Designing a nanobody against a Methylocystis bryophila DUF2380 protein

The surface to be covered on this DUF2380 domain-containing protein from Methylocystis bryophila is made mostly of beta strands, together with a stretch of helix and a loop. It carries both hydrophobic and charged side chains.

Target sequence: MEEQLRKACQCVALILALSTVAMRADALEPISITVLDFDYSDSSGEPQDQKAIHEARLGEFAERIRAALAGSGAYRVVAAACPATPCSAKAFAPEELFVIARRAGAKLMLFGGLHKMSTLVQWGRVELIDVDENRLLDDRHLTFRGDDEQAWRRAADYVSQKLIKQAEAKEPRQ

Starting nanobody (VHH): QVQLVESGGGLVQVGGSLRLSCVVSGSINDGNFMGWYRQAPGKRREMVADILLYDFPLYAGSVKGRFTISRDNAKKTSYLQMNNVKPEDTGVYYCRLSLDDDYWGQGTQVTVSS

The predicted pose of the binder on its target:
């Protein structure tokens, strides 16, 4: 008698736990996104060769955005399987990028570029595209001061925060 | 001050072609994005084509493969080449220029007749 009651209680608790998890999982479905590599140009006129430093920072910029989106719970970041690096909008034809994004299972595709205008001023643009509907969802401009790691990190955080806010606000993306 | 003037609209037969032009008065640069939008009677304005960063073209699914967007920065002009037009392409076509804000033209009527 007691053994049957204990088994019944354990079964009820397992059923309730499974039901609770299932209900919450439906409410938190993340949106799949692929974050492409970014492009960079430098017209500052500075005499020093900064290419390697900027390439490293550009990689860290992209990775910081990917990490922030994945950690938010609003997005599922999926990797783009490109035949070459950088996997960017300047390096590949649009048709190729759409194929790559669809193969990765991405609903959204993010790409962009940064430009060093002067010693301290940088300009950037980031595009968010619905892959299946071929539709521009967000066109984000940014300008930031500083050509150091912290300035680039703040720029990445700005982009990430705007994307997370957009997903949480459920803005029309269709 | 920036102004956009569309031209090239009119009557076209189903399956035919038409080329729209949009001339911008004022300064534009590589950071300016150009696009074409349309509004059918009783419907909201919808994107047809945009030119994004690095001249990356984006097309609505309904026009992909039939329409081509391009620009000539020296002439401050955006073009929409419309091929193999269908009745559902009928509407007023608006040019868009993105600077700090979006700028719109007055629109040009395209009517596709059978």
């Amino acid at each position: 008698m007691e053994e049957q009651l204990r088994k019944a209680c354990q079964c009820v608790a397992l059923i309730l736990a499974l039901s609770t998890v299932a209900m919450r999982a439906d409410a938190l479905e993340p949106i799949s996104i692929t974050v492409l590599d970014f492009d960079y140009s430098d017209s500052s006129g500075e005499p020093q060769d900064q290419k390697a430093i900027h390439e490293a920072r550009l990689g860290e910029f992209a990775e910081r955005i990917r990490a922030a989106l994945a950690g938010s719970g609003a997005y599922r970041v999926v990797a783009a399987a490109c035949p070459a690096t950088p996997c960017s909008a300047k390096a590949f034809a649009p048709e190729e990028l759409f194929v790559i994004a669809r193969r990765a299972g991405a609903k959204l595709m993010l790409f962009g570029g940064l430009h060093k205008m002067s010693t301290l001023v940088q300009w950037g643009r980031v595009e968010l595209i619905d892959v299946d509907e071929n539709r521009l969802l967000d066109d984000r401009h940014l300008t930031f001061r500083g050509d150091d790691e912290q300035a680039w990190r703040r720029a990445a955080d700005y982009v990430s925060q705007k994307l997370i806010k957009q997903a949480e606000a459920k803005e029309p993306r269709q | 001050q920036v102004q956009l003037v569309e031209s090239g609209g009119g009557l076209v037969q189903v399956g035919g072609s038409l080329r729209l032009s949009c001339v911008v008065s004022g300064s534009i640069n590589d950071g300016n994005f150009m696009g074409w939008y349309r509004q059918a009677p009783g419907k909201r304005r919808e994107m047809v084509a945009d030119i994004l960063l690095y001249d990356f073209p984006l097309y609505a699914g309904s026009v992909k493969g039939r329409f081509t967007i391009s620009r000539d920065n020296a002439k401050k002009t955006s073009y929409l080449q419309m091929n193999n037009v269908k009745p559902e392409d009928t509407g007023v076509y608006y040019c868009r220029l993105s600077l700090d804000d979006d700028y719109w033209g007055q629109g040009t009527q395209v009517t596709v007749s059978s």

All structures and outcomes here come from computation and interface scoring, with nothing measured by experiment. Residues are numbered sequentially along each chain, not by an antibody scheme. Each step makes one substitution in the running best and is judged against it.

1. D100E lengthens an acidic side chain in CDR3. The contacts of Asp100 are unknown, since the starting design cannot be placed reliably on the target. Predicted binding is improved, and the substitution is kept. Glu100 only grazes target His141, too little contact to explain the gain.

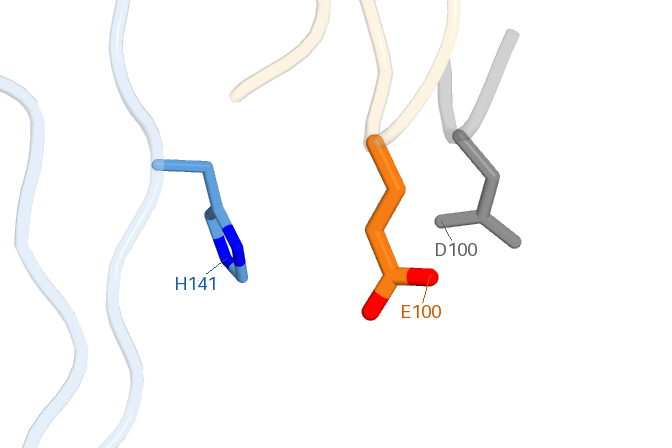
D100E beside target His141, with the old side chain gray, the new one orange and target residues blue. The close-ups each come from a single predicted structure, whose polar contacts are dashed; the text counts only contacts that most of the models share.

2. R96K exchanges the CDR3 arginine that forms a salt bridge with target Asp139. Predicted affinity is lower, so Arg96 stays. The variant has no dependable binding mode. Lysine keeps the charge, which suggests that the reach or hydrogen-bonding geometry of the guanidinium group matters.

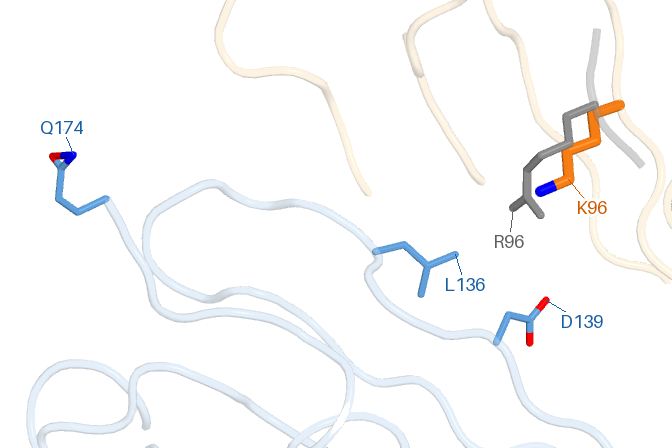
R96K with target Leu136, Asp139 and Gln174.

3. L52F puts an aromatic ring in CDR2, where leucine rests against target Phe111, Glu127, Ile129 and Leu136. It is predicted to be very damaging and is dropped. No credible complex emerges, perhaps because the larger, rigid ring cannot fit the space leucine fills.

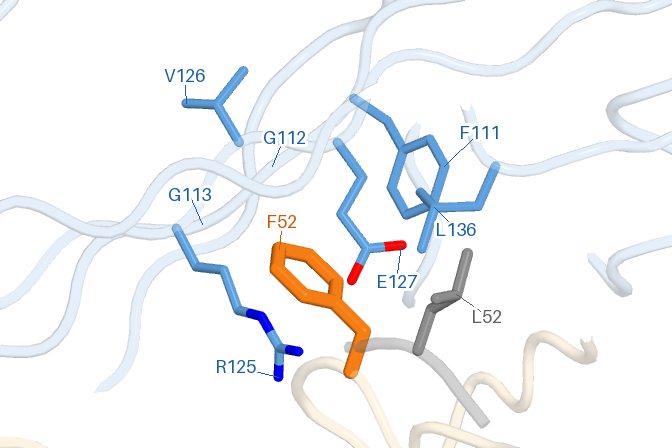
L52F with target Phe111, Arg125, Glu127 and Leu136.

4. L99D places an acid in CDR3, where leucine just brushes target Arg125. The variant is inferior by the score, and Leu99 remains. Aspartate likewise only brushes that arginine, while binder Arg96 loses its salt bridge to target Asp139. The added negative charge may disturb that pairing.

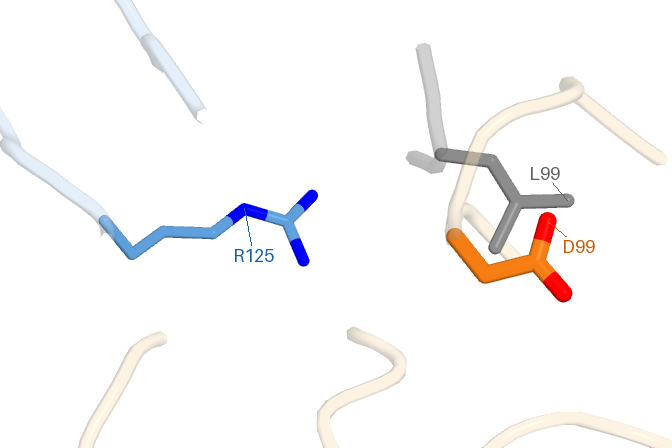
L99D beside target Arg125.

5. F56M gives CDR2 a flexible chain in place of a ring that lies against target Pro94, Phe98 and Phe111. Predicted binding is greatly reduced, and Phe56 is retained. The variant cannot be positioned with confidence. Methionine is also hydrophobic, so this patch probably needs the ring's shape and breadth.

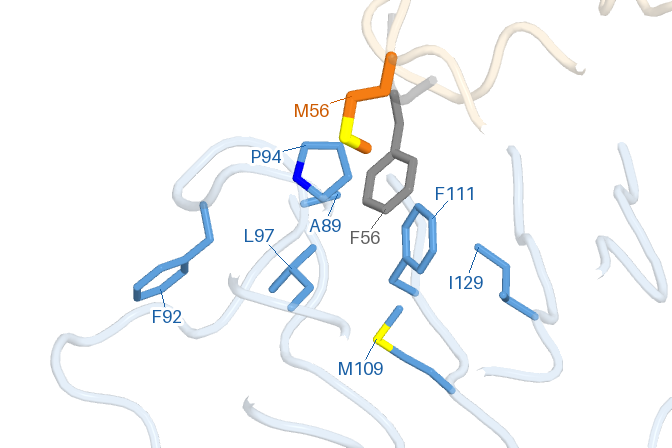
F56M among target Pro94, Leu97, Met109 and Phe111.

6. Y54N shortens the CDR2 residue that contacts target Asp39, Ala89 and Lys90. The substitution is predicted to be very harmful and is discarded. Its placement is too uncertain to assign contacts, but a small amide plausibly fails to span the surface that tyrosine covers.

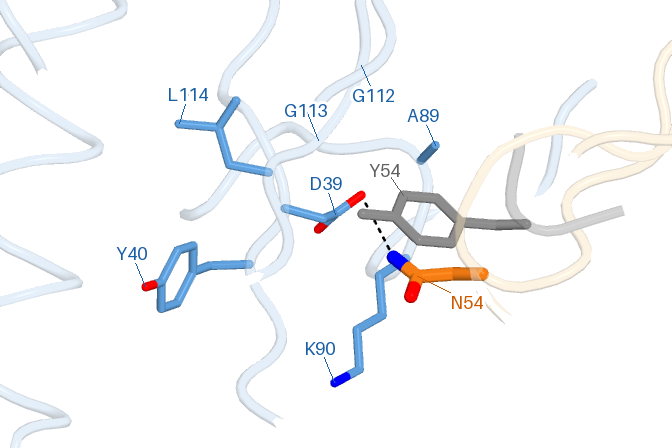
Y54N with target Asp39, Tyr40, Ala89 and Lys90.

7. F33T puts a small polar residue in CDR1, where phenylalanine leans on target Arg125. Predicted affinity is much higher, and this becomes the running best. Thr33 hydrogen-bonds to target Glu127 and Asp139, and binder Tyr59 gains a backbone hydrogen bond with target Asn134. A hydroxyl probably suits these charged strands better than a bulky nonpolar ring does.

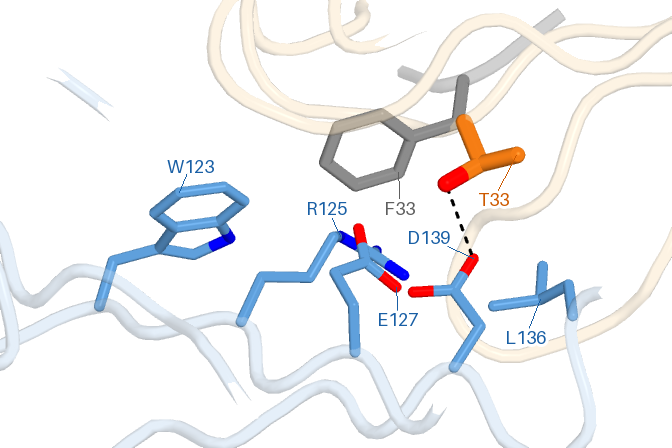
F33T with target Arg125, Glu127 and Asp139.

8. P57L replaces a CDR2 proline that sits against target Pro94. It is predicted to be advantageous and is carried forward. Leu57 hardly reaches Pro94, but other contacts shift: binder Leu53 now meets target Glu127, binder Phe56 meets target Leu97, and binder Ser98 hydrogen-bonds to target Arg125. Binder Leu58 loses contact with target Arg135, and the new Tyr59 bond disappears. The benefit may be indirect, with the loop settling differently once proline no longer constrains it.

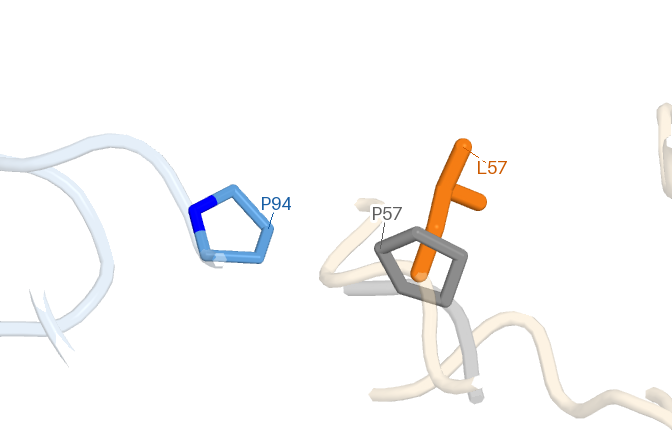
P57L beside target Pro94.

9. L53I moves a side-chain branch in CDR2. Leu53 touches target Gly112, Trp123, Arg125 and Glu127, with a backbone hydrogen bond to the last. Predicted binding is essentially unchanged, and leucine stays. Isoleucine keeps the bond and trades target Trp123 for Phe111, while binder Leu52 loses target Ile129. These shifts seem to balance.

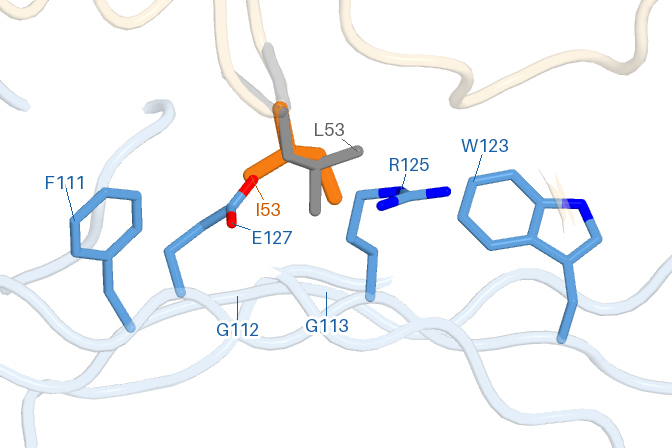
L53I with target Phe111, Gly112, Trp123, Arg125 and Glu127.

10. L99R brings a positive charge to CDR3, where Leu99 now makes a backbone hydrogen bond with target Arg125. It is predicted to be tolerated, but brings no gain and is not kept. The bond survives, although binder Glu100 loses contact with target His141. A main-chain interaction can presumably accept quite different side chains.

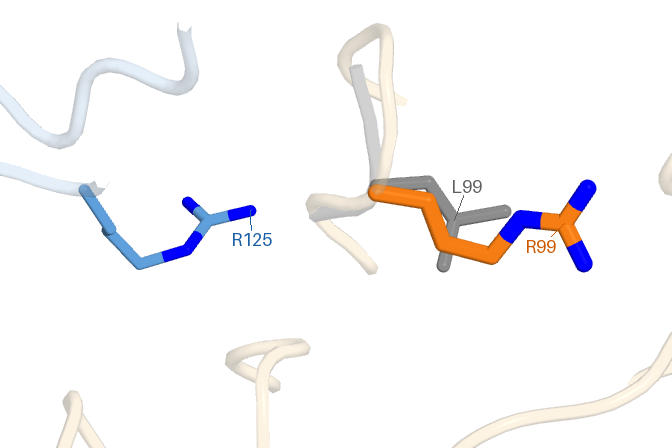
L99R beside target Arg125.

11. F56I substitutes a branched aliphatic residue for the CDR2 ring, which now contacts target Pro94, Leu97, Phe98, Met109, Phe111 and Ile129. The variant is far inferior by the score and is set aside. Isoleucine misses Met109 and Ile129. Binder Thr33 and Tyr54 also lose packing against target Asp139 and Gly113, respectively, though binder Met47 gains target Arg135. Isoleucine appears too short to fill the patch between helix and strands.

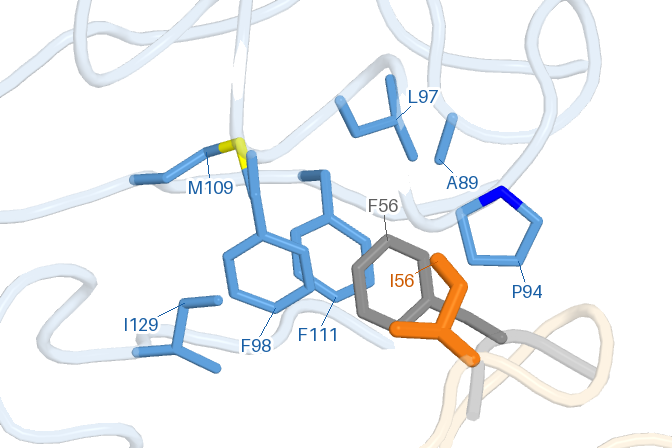
F56I among target Pro94, Leu97, Phe98, Met109, Phe111 and Ile129.

12. E100Q removes the charge from the CDR3 glutamate lying against target His141. It is predicted to be harmless, with no advantage, so Glu100 remains. Glutamine makes the same contact, suggesting that charge contributes little here.

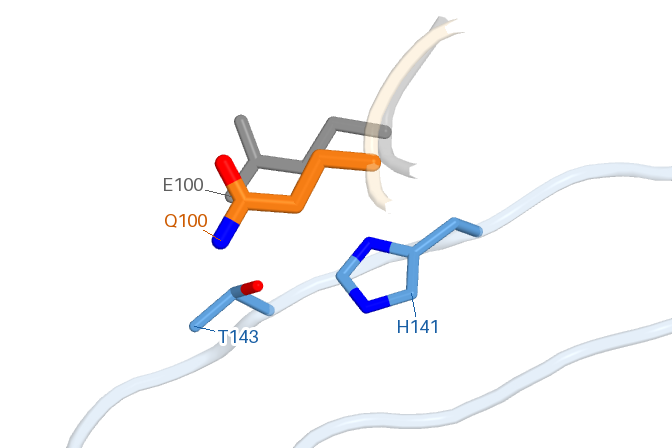
E100Q with target His141 and Thr143.

13. F56G removes the CDR2 side chain that spans the target's hydrophobic patch, including Phe98 on the helix and Phe111 on the strands. Predicted affinity is much lower, and Phe56 stays. Glycine retains only a faint contact with target Pro94, while binder Leu52 and Leu53 lose packing against target Ile129 and Glu127, respectively. The ring probably helps seat its neighbors as well as burying surface.

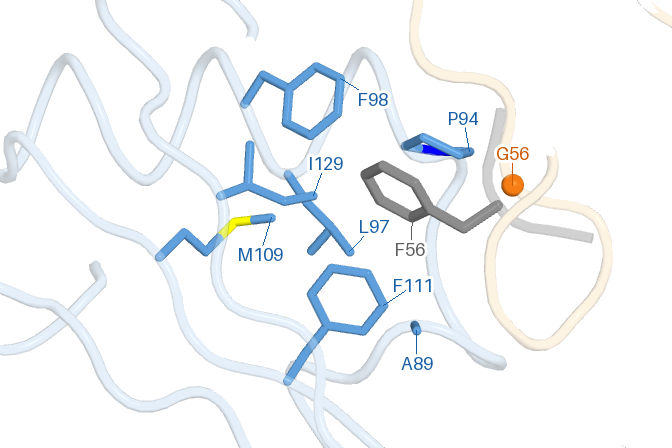
F56G among target Pro94, Leu97, Phe98, Phe111 and Ile129.

14. S98K puts a long, positive side chain in CDR3, where serine hydrogen-bonds to target Arg125 through both backbone and side chain. Predicted binding is sharply reduced, and the variant is dropped. Lysine contacts target Asp139 but forfeits those bonds. Binder Thr33 loses packing against target Arg125 and Asp139, as does binder Leu52 against target Ile129. Crowding and repulsion from the arginine are both plausible causes.

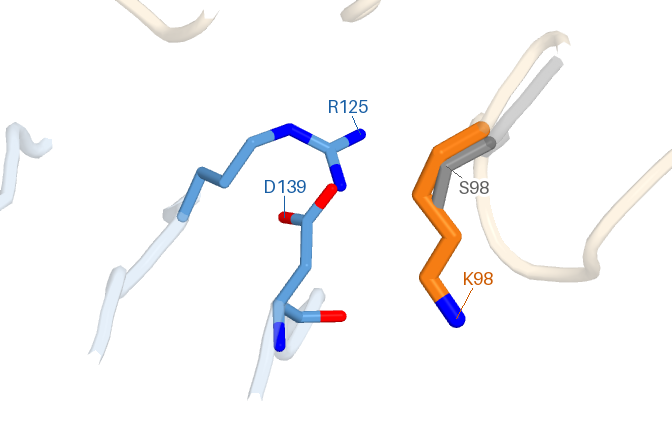
S98K with target Arg125 and Asp139.

15. L58G strips the side chain from a CDR2 leucine nestled against target Phe98, Ile129, Asn134 and Leu136. It is predicted to be severely damaging, so Leu58 is retained. No trustworthy arrangement of the two proteins results. Lost hydrophobic contact and a looser backbone could each contribute.

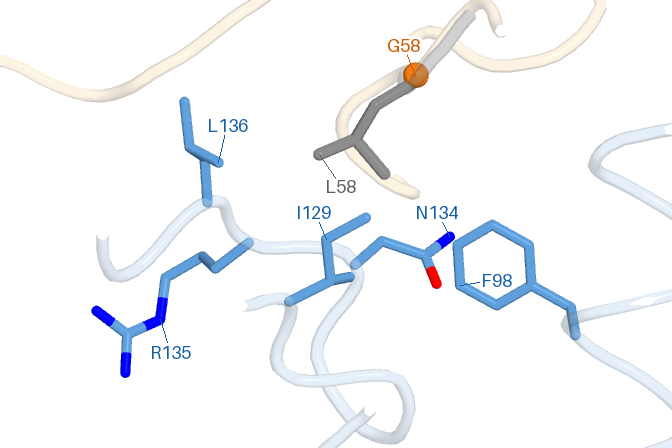
L58G laid onto the earlier design's pose, with target Phe98, Ile129, Asn134 and Leu136.

16. L58W enlarges the same leucine, offering an indole to target Phe98, Ile129, Asn134 and Leu136. Predicted affinity is far lower, and the substitution is rejected. The binding mode is again uncertain. Taken with the glycine result, this suggests a site suited to a medium-sized side chain.

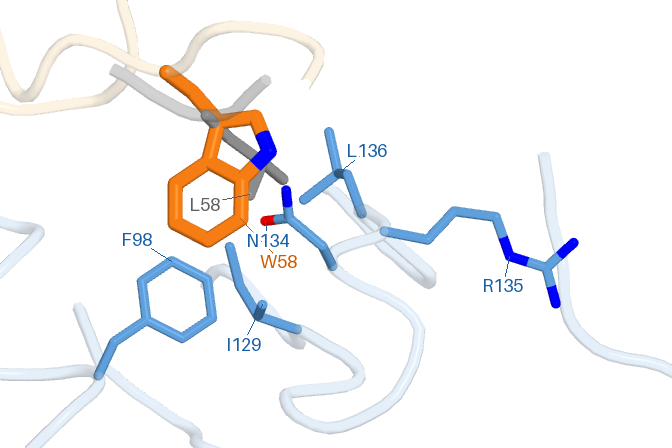
L58W with target Phe98, Ile129, Asn134 and Leu136.

17. E100D restores the original CDR3 aspartate in place of the glutamate resting on target His141. Predicted binding is about unchanged, and the running best keeps Glu100. Aspartate only skims the histidine. The advantage of glutamate in step 1 apparently depends on the surrounding design.

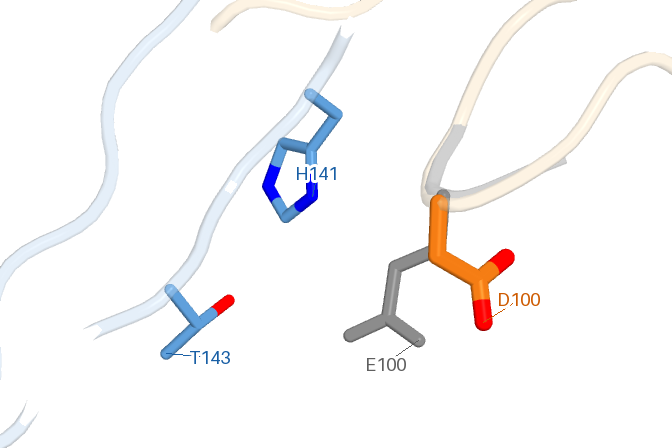
E100D with target His141 and Thr143.

The best design overall carries F33T, P57L and D100E. It is far superior to the start by the score, and its interface is predicted with confidence.

Final nanobody: QVQLVESGGGLVQVGGSLRLSCVVSGSINDGNTMGWYRQAPGKRREMVADILLYDFLLYAGSVKGRFTISRDNAKKTSYLQMNNVKPEDTGVYYCRLSLEDDYWGQGTQVTVSS

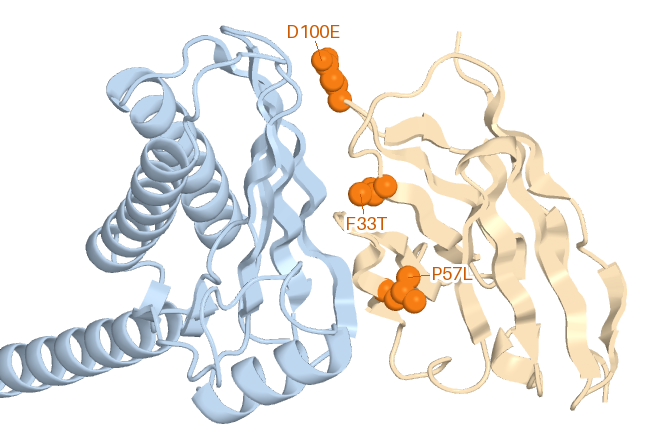
The whole final complex, with the target pale blue, the binder pale orange and side chains that differ from the start as orange spheres.

The predictions favor a closely fitted, hydrophobic CDR2. Binder Phe56 supplies an aromatic ring between the target's helix and strands, Leu52 and Leu58 supply medium-sized aliphatic groups around target Ile129 and Leu136, and Tyr54 reaches target Asp39 and Lys90. Binder position 53 accepts leucine or isoleucine, and position 57 does better with leucine than proline.

Around target Arg125 and Asp139, the predictions favor specific polar partners: small hydroxyl residues at binder positions 33 and 98, and arginine at 96. The final model also shows a backbone hydrogen bond from binder Gly31 to target Arg125 and a salt bridge from framework Lys64 to target Glu95, neither tested by substitution. Binder position 99 accepts leucine or arginine, and 100 accepts glutamate, glutamine or aspartate in the final setting. For predicted affinity, the changes to avoid in the binder are losing the ring at 54 or 56, placing a ring at 33, 52 or 58, and using glycine at 58, lysine at 96 or 98, or aspartate at 99.